Target, the chi subunit of DNA polymerase III from Undibacterium: MRIDFHSNVADRLSYCCRLIRKAYQADNHITVFHPDSRQLRILDEALWTISEQEFIPHASADSAQSKYSAVLLTAAEPTPVQTDKTSILLNLSQYTPQQFAQFERMIEIVSRNEDDIQAGRQRYRQYQQSGHELHHFQATA

Starting binder, a nanobody (VHH): QVQLQESGGGLVQAGGSLRLSCAASGSISSMNVRTWYRQAPGKQREWVATMFWDGGTDYASSVEGRFTLSRDNAKNTVYLQMNSLKPEDTAVYYCNLLDGGRVYWGQGTQVTVSS

The two are predicted to dock like this:
């Protein structure tokens, strides 16, 4: 499967919102994972307030709306839903989800925070060793 | 177009030292990832060391404490300083570079450690 690793991210929340929007507009199914529900609530609020004219439909993975939404937020171990769209996992945690390889693509975001960088190095080496298709992008903003 | 050139290999006695260079030419980000691999005859290629986008390093357990990565950003070159060399370090050493979603490989440089 393909892994897109984004490093040197200055503002992780805004970068995440831009990636979600881009993936949604390209007609993908996006599952966003963070084990801390408070971080998902912050992201949920940011997605609602990004622009009144450019609203991104999204739902919690445990809600009734989840089967109709192309963007899902989950604090539970992520697995892809059945869809004819490309299934993308956006990993906001500091570890590799156990079932990440069931997705067609995974996106990693590593900020300039030292703890984030240290955890990101470990995941990068893991992916490099695993034989997955690894792509590295440096954020410019 | 990005090109990689390894250099610095050769014949050295056990306990000796060599410094390998991985020079990159072309348009690349200064925060690319450089990785050294090696392949001995009849064996699979194995990971040796990685320099990450932020300058951090990681090493295979077989070389940790003996090999050291460094870089010269002005020359777009990453160095592998190899000390306390052993006959089992004998291999062709390859460098790769990941940048902008692309992977680049050099042609390799031979290192031979005699007993």
């Amino acid at each position: 499967m393909r892994i897109d690793f984004h490093s040197n991210v200055a503002d992780r929340l805004s970068y995440c919102c831009r990636l979600i929007r881009k993936a949604y507009q390209a007609d993908n199914h996006i599952t966003v994972f963070h084990p801390d529900s408070r971080q998902l609530r912050i992201l949920d609020e940011a997605l609602w307030t990004i622009s009144e004219q450019e609203f991104i439909p999204h739902a919690s993975a445990d809600s009734a709306q989840s089967k109709y939404s192309a963007v899902l937020l989950t604090a539970a171990e992520p697995t892809p839903v059945q869809t004819d769209k490309t299934s993308i996992l956006l990993n906001l945690s500091q570890y590799t989800p156990q079932q990440f390889a069931q997705f067609e693509r995974m996106i990693e975001i590593v900020s300039r925070n030292e703890d984030d960088i240290q955890a990101g190095r470990q995941r990068y080496r893991q992916y490099q060793q695993s034989g997955h298709e690894l792509h590295h992008f440096q954020a410019t903003a | 177009q990005v090109q990689l050139q390894e250099s610095g290999g050769g014949l050295v006695q056990a306990g000796g030292s060599l410094r390998l260079s991985c020079a990159a030419s072309g348009s690349i980000s200064s925060m690319n990832v450089r990785t050294w691999y090696r392949q001995a005859p009849g064996k699979q290629r194995e990971w040796v060391a990685t320099m990450f986008w932020d300058g951090g390093t990681d090493y295979a357990s077989s070389v940790e404490g003996r090999f050291t990565l460094s870089r010269d950003n002005a020359k777009n070159t990453v160095y592998l300083q190899m000390n306390s060399l052993k006959p089992e370090d004998t291999a062709v050493y390859y460098c790769n570079l990941l940048d902008g979603g692309r992977v680049y490989w050099g042609q390799g440089t031979q290192v031979t450690v005699s007993s």

The site comprised a target helix carrying I117, G120, R121, Y124, R125 and Q128, strand residues F5, S7, V110 and L134 to Q138, and loop residue N8. Numbering ran sequentially along each chain, not by an antibody scheme. All structures and binding outcomes here were computed, not measured. Mutations were made in the binder, and each variant was compared with the baseline, the best design up to that point.

Variant T35L showed a predicted loss in affinity. T35, in CDR1, had hydrogen-bonded to target Q128, whereas leucine has no hydroxyl and only grazed it. A new bond from the binder's G100 backbone to target Q138 apparently did not compensate.

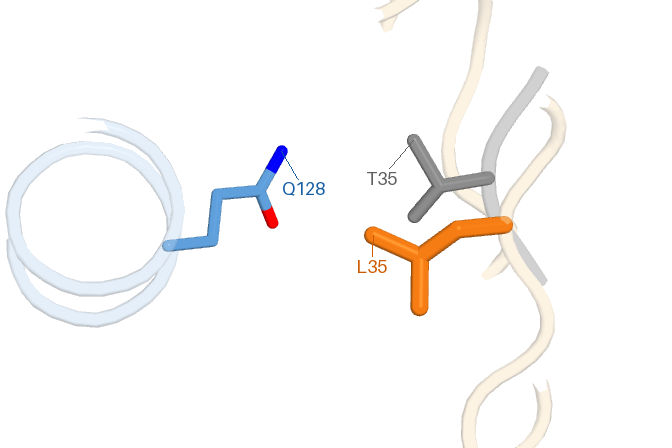
T35L beside target Q128, with the old side chain gray, the new one orange and target residues blue. Throughout, dashed lines are the polar contacts of just the one model drawn; the description keeps to bonds found in a majority of the models.

In predicted binding, G56S was a large step backward from the baseline. G56, in CDR2, had only brushed target R121, and the serine variant could not be placed reliably. So light a contact explained little, though the loop may need glycine's backbone freedom.

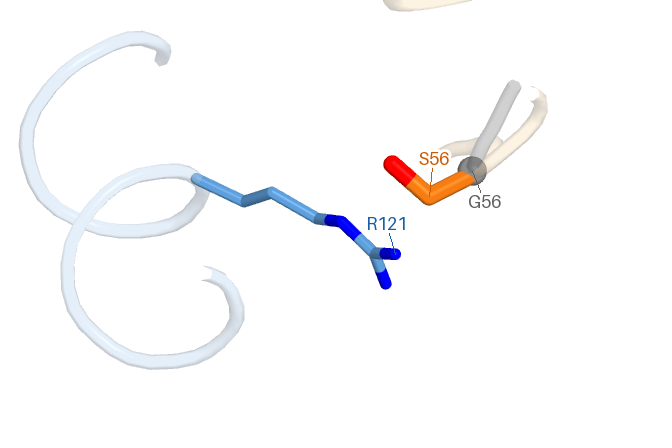
G56S near target R121, with the variant laid onto the earlier design's pose.

With S29Y, N32D and F52V applied, modelled binding was sharply reduced, and no dependable pose emerged. In CDR1, S29 had hydrogen-bonded to target Q138 and N32 had skimmed it. In CDR2, F52 had lain against target R121, Y124 and R125, a surface valine would struggle to cover. The effects could not be separated.

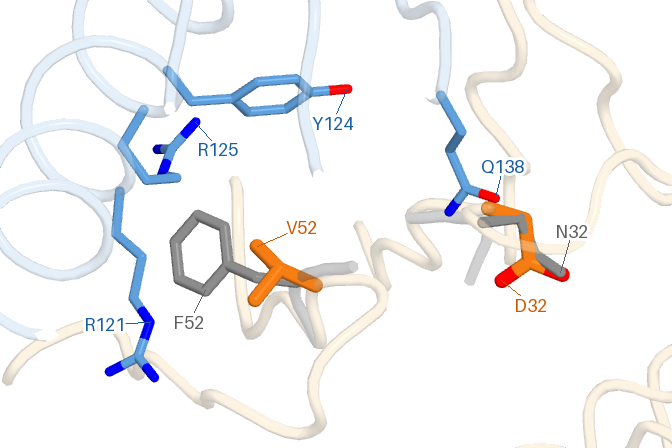
F52V and N32D with target R121, Y124, R125 and Q138, laid onto the earlier design's pose.

The combination of T35H, L98W and G101H seemed to hurt predicted binding badly, leaving the complex uncertain. Besides altering T35's link to Q128, it changed two CDR3 residues: L98 had rested on target L134 and H136, and the G101 backbone had bonded to target H135 and H136. Three larger side chains may have crowded the site.

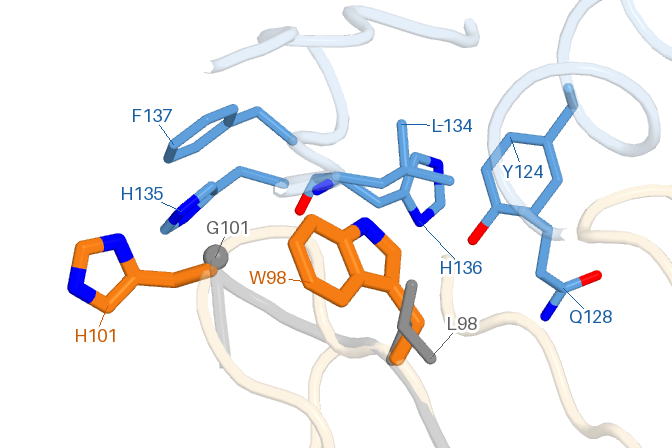
L98W and G101H near target Y124 and L134 to F137, laid onto the earlier design's pose.

The T35P variant was predicted to be a stronger binder than the baseline. Proline gave up the Q128 hydrogen bond and sat lightly against target Y124 and Q128. Binder S29 now leaned on target Q138 and S30 hydrogen-bonded to it, while W53 lost contact with Y124. Since leucine had also dropped the Q128 bond and fared worse, proline's rigid backbone may have helped by repositioning CDR1. T35P became the baseline.

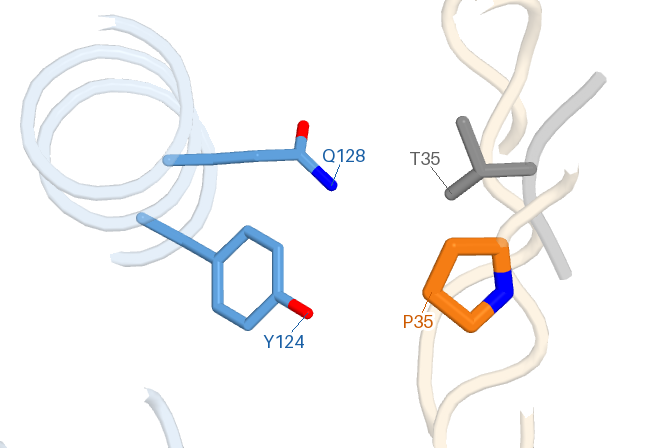
T35P beside target Y124 and Q128.

For V33I, the predicted call was much weaker binding. V33, in CDR1, had nestled against target Y124 and H136, and with isoleucine no convincing pose was found. The mutation adds just one carbon, which suggested little spare room by those rings.

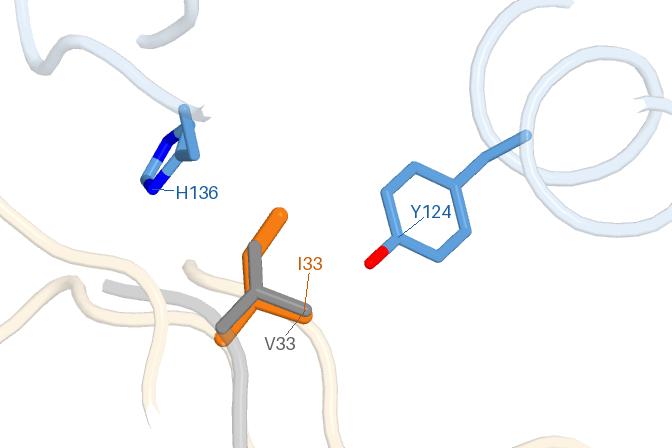
V33I beside target Y124 and H136.

Variant M31Y, V33I and G101P showed a large predicted loss in affinity, with no trustworthy placement. M31, in CDR1, had touched target N8 and Q138 and bonded to Q138 through its backbone. Proline at 101 lacks the backbone NH for pairing with a strand, but V33I alone had already caused a loss of this kind.

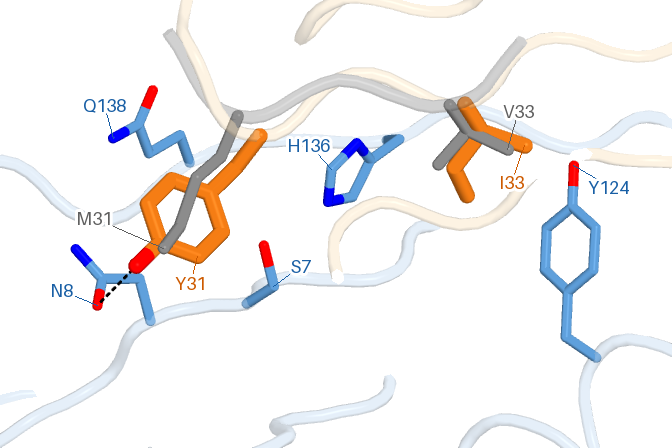
M31Y and V33I with target S7, N8, Y124, H136 and Q138.

In modelled binding, M31Y alone was far behind the baseline. Tyrosine kept methionine's contacts with N8 and Q138, including the backbone bond. Binder S30 lost its bonds to Q138, but S29 gained one and L98 met target H136. These exchanges did not account for so large a drop.

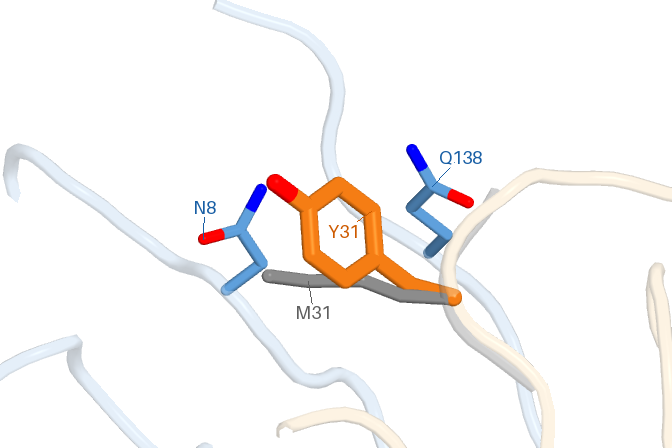
M31Y beside target N8 and Q138.

With V33I, L98H and G101P applied, binding was expected to be greatly reduced, and the pose was unresolved. In this baseline, L98 lay against target Y124, L134 and H135. Histidine put a polar ring there and proline again altered the strand-pairing backbone, but V33I obscured what either did.

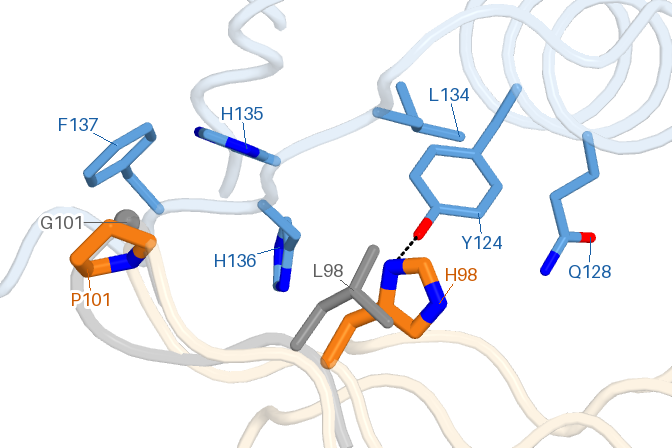
L98H and G101P near target Y124, Q128 and L134 to F137.

Together, S29T, L98S and G101Y seemed to hurt predicted binding. T29 hydrogen-bonded to Q138, and S98 traded leucine's nonpolar contacts with Y124 and L134 for hydrogen bonds to H135 and the H136 backbone. Y101, however, lost glycine's backbone bonds and only skimmed target R2, H135 and F137. Binder S30 also let go of Q138, and M31 of N8. The lost strand pairing may have outweighed the new bonds, though it was not tested alone.

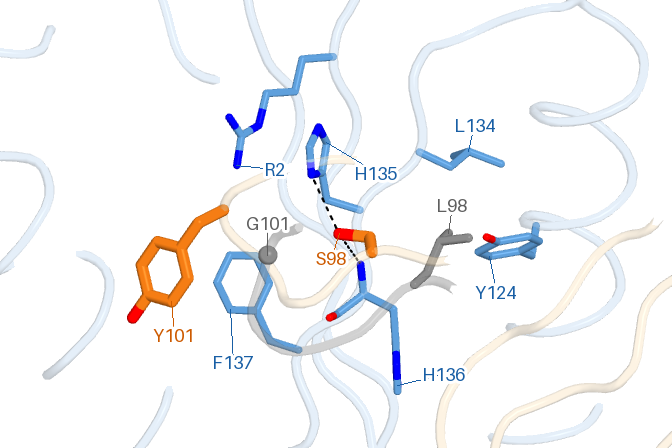
L98S and G101Y with target R2, Y124 and L134 to F137.

The L98Y variant was predicted to be a much weaker binder than the baseline, with no credible pose. Leucine had fitted between Y124 on the helix and L134 and H135 on the strand, a space probably too tight for tyrosine's ring.

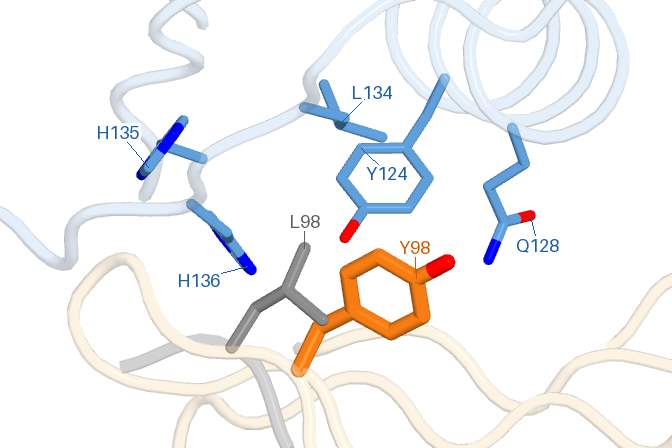
L98Y near target Y124, Q128, L134, H135 and H136.

For S29A, F52G and Y59K, the computed call was a steep fall in binding, and the placement was unreliable. S29 had touched Q138, F52 had covered R121 and Y124, and the backbone of Y59, in CDR2, had bonded to target R125. Stripping the ring from position 52 was a plausible cause, but an unconfirmed one.

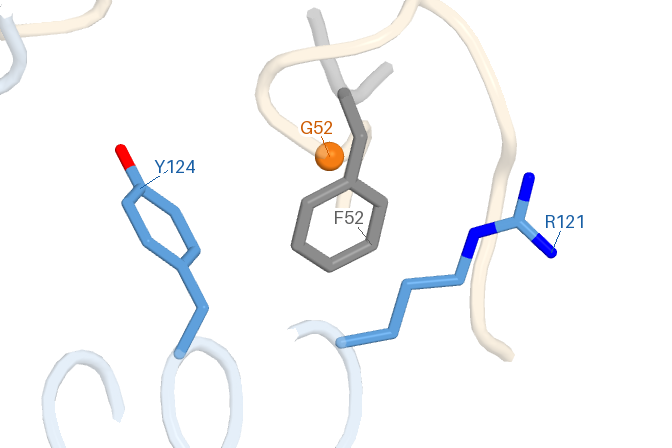
F52G beside target R121 and Y124.

Variant W53Y showed a large predicted loss in affinity and no well-defined complex. W53, in CDR2, had reached target F5, S7, V110 and H136. Tyrosine is also aromatic, but its smaller ring and hydroxyl probably suited this partly hydrophobic pocket less well than tryptophan's broad indole.

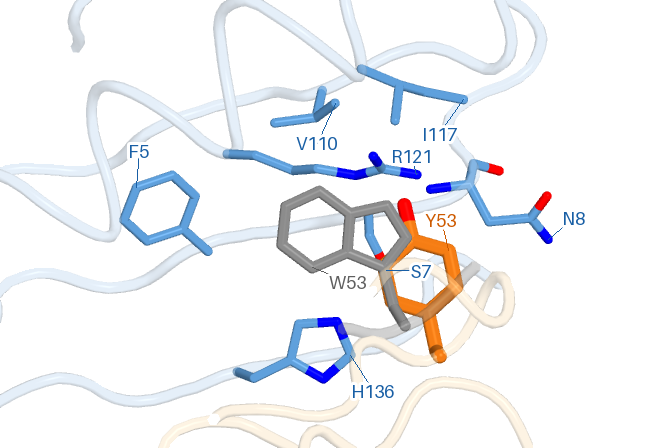
W53Y among target F5, S7, V110 and H136, laid onto the earlier design's pose.

In predicted binding, M31L with V33I and L98E was a major step backward. L31 and I33 kept their predecessors' contacts, while E98 left L134 and H135 and hydrogen-bonded to Y124 and Q128. Binder S30 lost its bonds to Q138, as did binder Y37 its bond to Q128. Confining a negative charge in the interface may have been costly, although V33I offered another explanation.

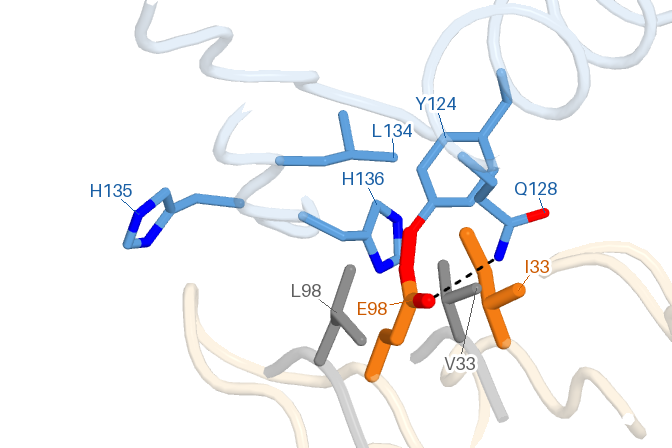
L98E and V33I with target Y124, Q128, L134, H135 and H136.

With G100A, G101R and R102P applied to CDR3, modelled binding was strongly reduced, and no firm pose remained. Both glycines had paired backbone to backbone with target H136, while R102 had hardly met H135. Adding side chains and a proline may have denied the loop the shape needed for that pairing.

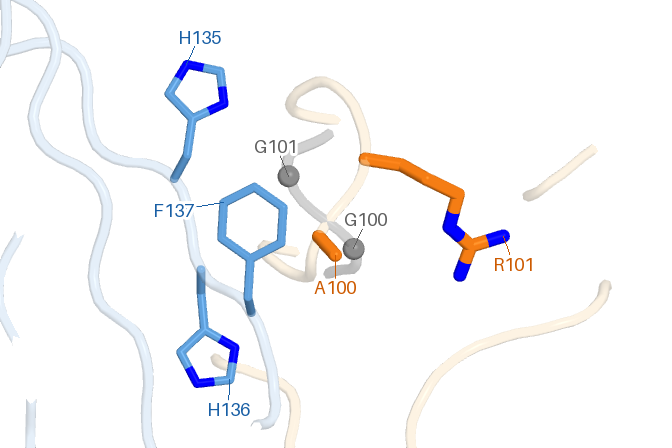
G101R and G100A near target H135, H136 and F137, laid onto the earlier design's pose.

On its own, L98W seemed to hurt predicted binding severely, and the binder could not be positioned with confidence. Like tyrosine, tryptophan was probably too bulky for leucine's place against Y124, L134 and H135.

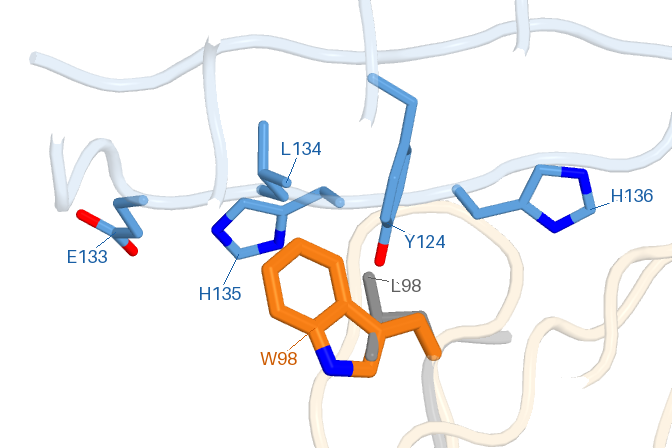
L98W near target Y124 and E133 to H136, laid onto the earlier design's pose.

The M31L, P35T and L98N variant was predicted to be a far stronger binder than the baseline. L31 kept the N8 contact and the backbone bond to Q138, and the restored T35 bonded to Q128 again. Where leucine had offered nonpolar contact, N98 hydrogen-bonded to Y124 and the backbones of L134 and H136, and lay against H135 and H136. A compact amide can both donate and accept hydrogen bonds, which plausibly suited this strand edge, though no variant isolated it. Binder W53 gained contact with G120 and Y124, and D99 bonded to Q138, while the S30 and Y37 bonds disappeared. All three mutations were carried into the new baseline.

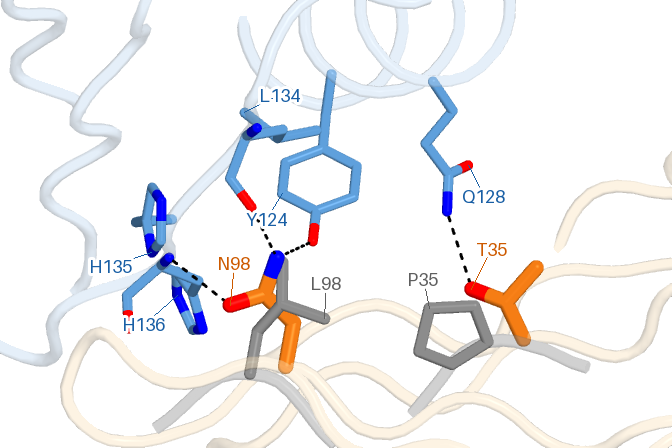
L98N and P35T with target Y124, Q128, L134, H135 and H136.

For F52Y, D54T and D99T, the predicted call was much weaker binding. F52 had covered R121 and Y124, D54 in CDR2 had touched target I117 and formed a salt bridge with R121, and D99 in CDR3 had bonded to Q138. None of the replacements held a lasting target contact, and W53 lost G120. Removing both carboxylates may have mattered, as may the added hydroxyl at 52.

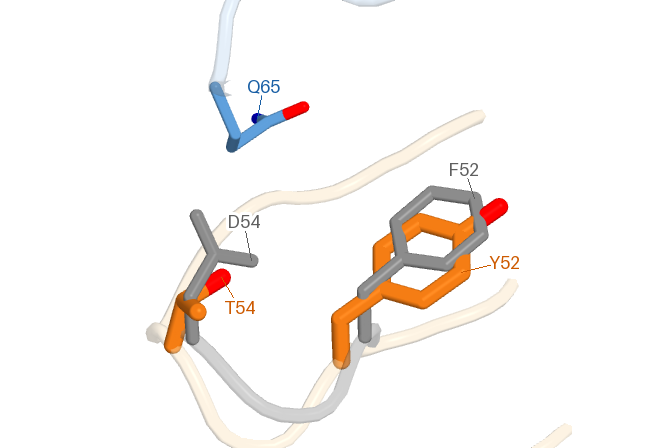
F52Y and D54T with target Q65, the old binder laid onto the new pose.

The best design overall came from the M31L, P35T and L98N variant: QVQLQESGGGLVQAGGSLRLSCAASGSISSLNVRTWYRQAPGKQREWVATMFWDGGTDYASSVEGRFTLSRDNAKNTVYLQMNSLKPEDTAVYYCNLNDGGRVYWGQGTQVTVSS

Because position 35 had returned to threonine, it differed from the start only by M31L and L98N. It was predicted to bind far better than the start, with a confidently modelled interface.

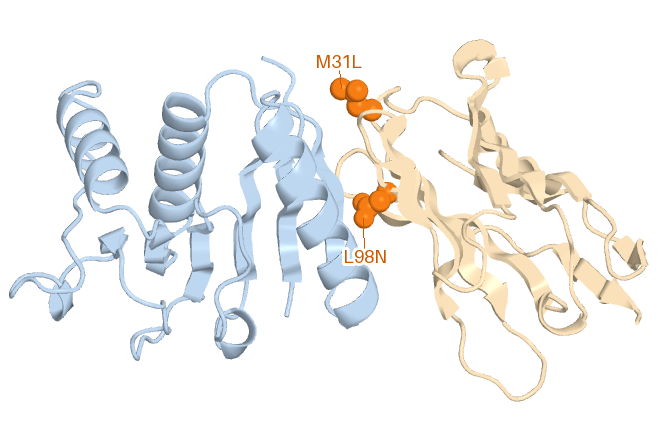
The final complex, with the target pale blue, the binder pale orange and side chains that differ from the start as orange spheres.

The predictions favored a binder that held both the target's helix and its neighboring strand. On the helix side, that meant tryptophan at 53 reaching F5 and S7, phenylalanine at 52 over R121 and Y124, and an acidic residue at 54 facing R121. Along the strand, the best design used a compact, neutral amide at 98 and glycines at 100 and 101 paired with the H136 backbone. It also had valine at 33, leucine at 31 and D99 bonded to Q138. Position 35 accommodated threonine or proline better than leucine.

The predictions disfavored large rings at 98, tyrosine at 31 or 53, isoleucine at 33 and serine in place of G56. Variants that changed F52, D54, D99, G100 or G101 also fared poorly, but always carried other mutations, so the case for keeping each of those residues was less direct.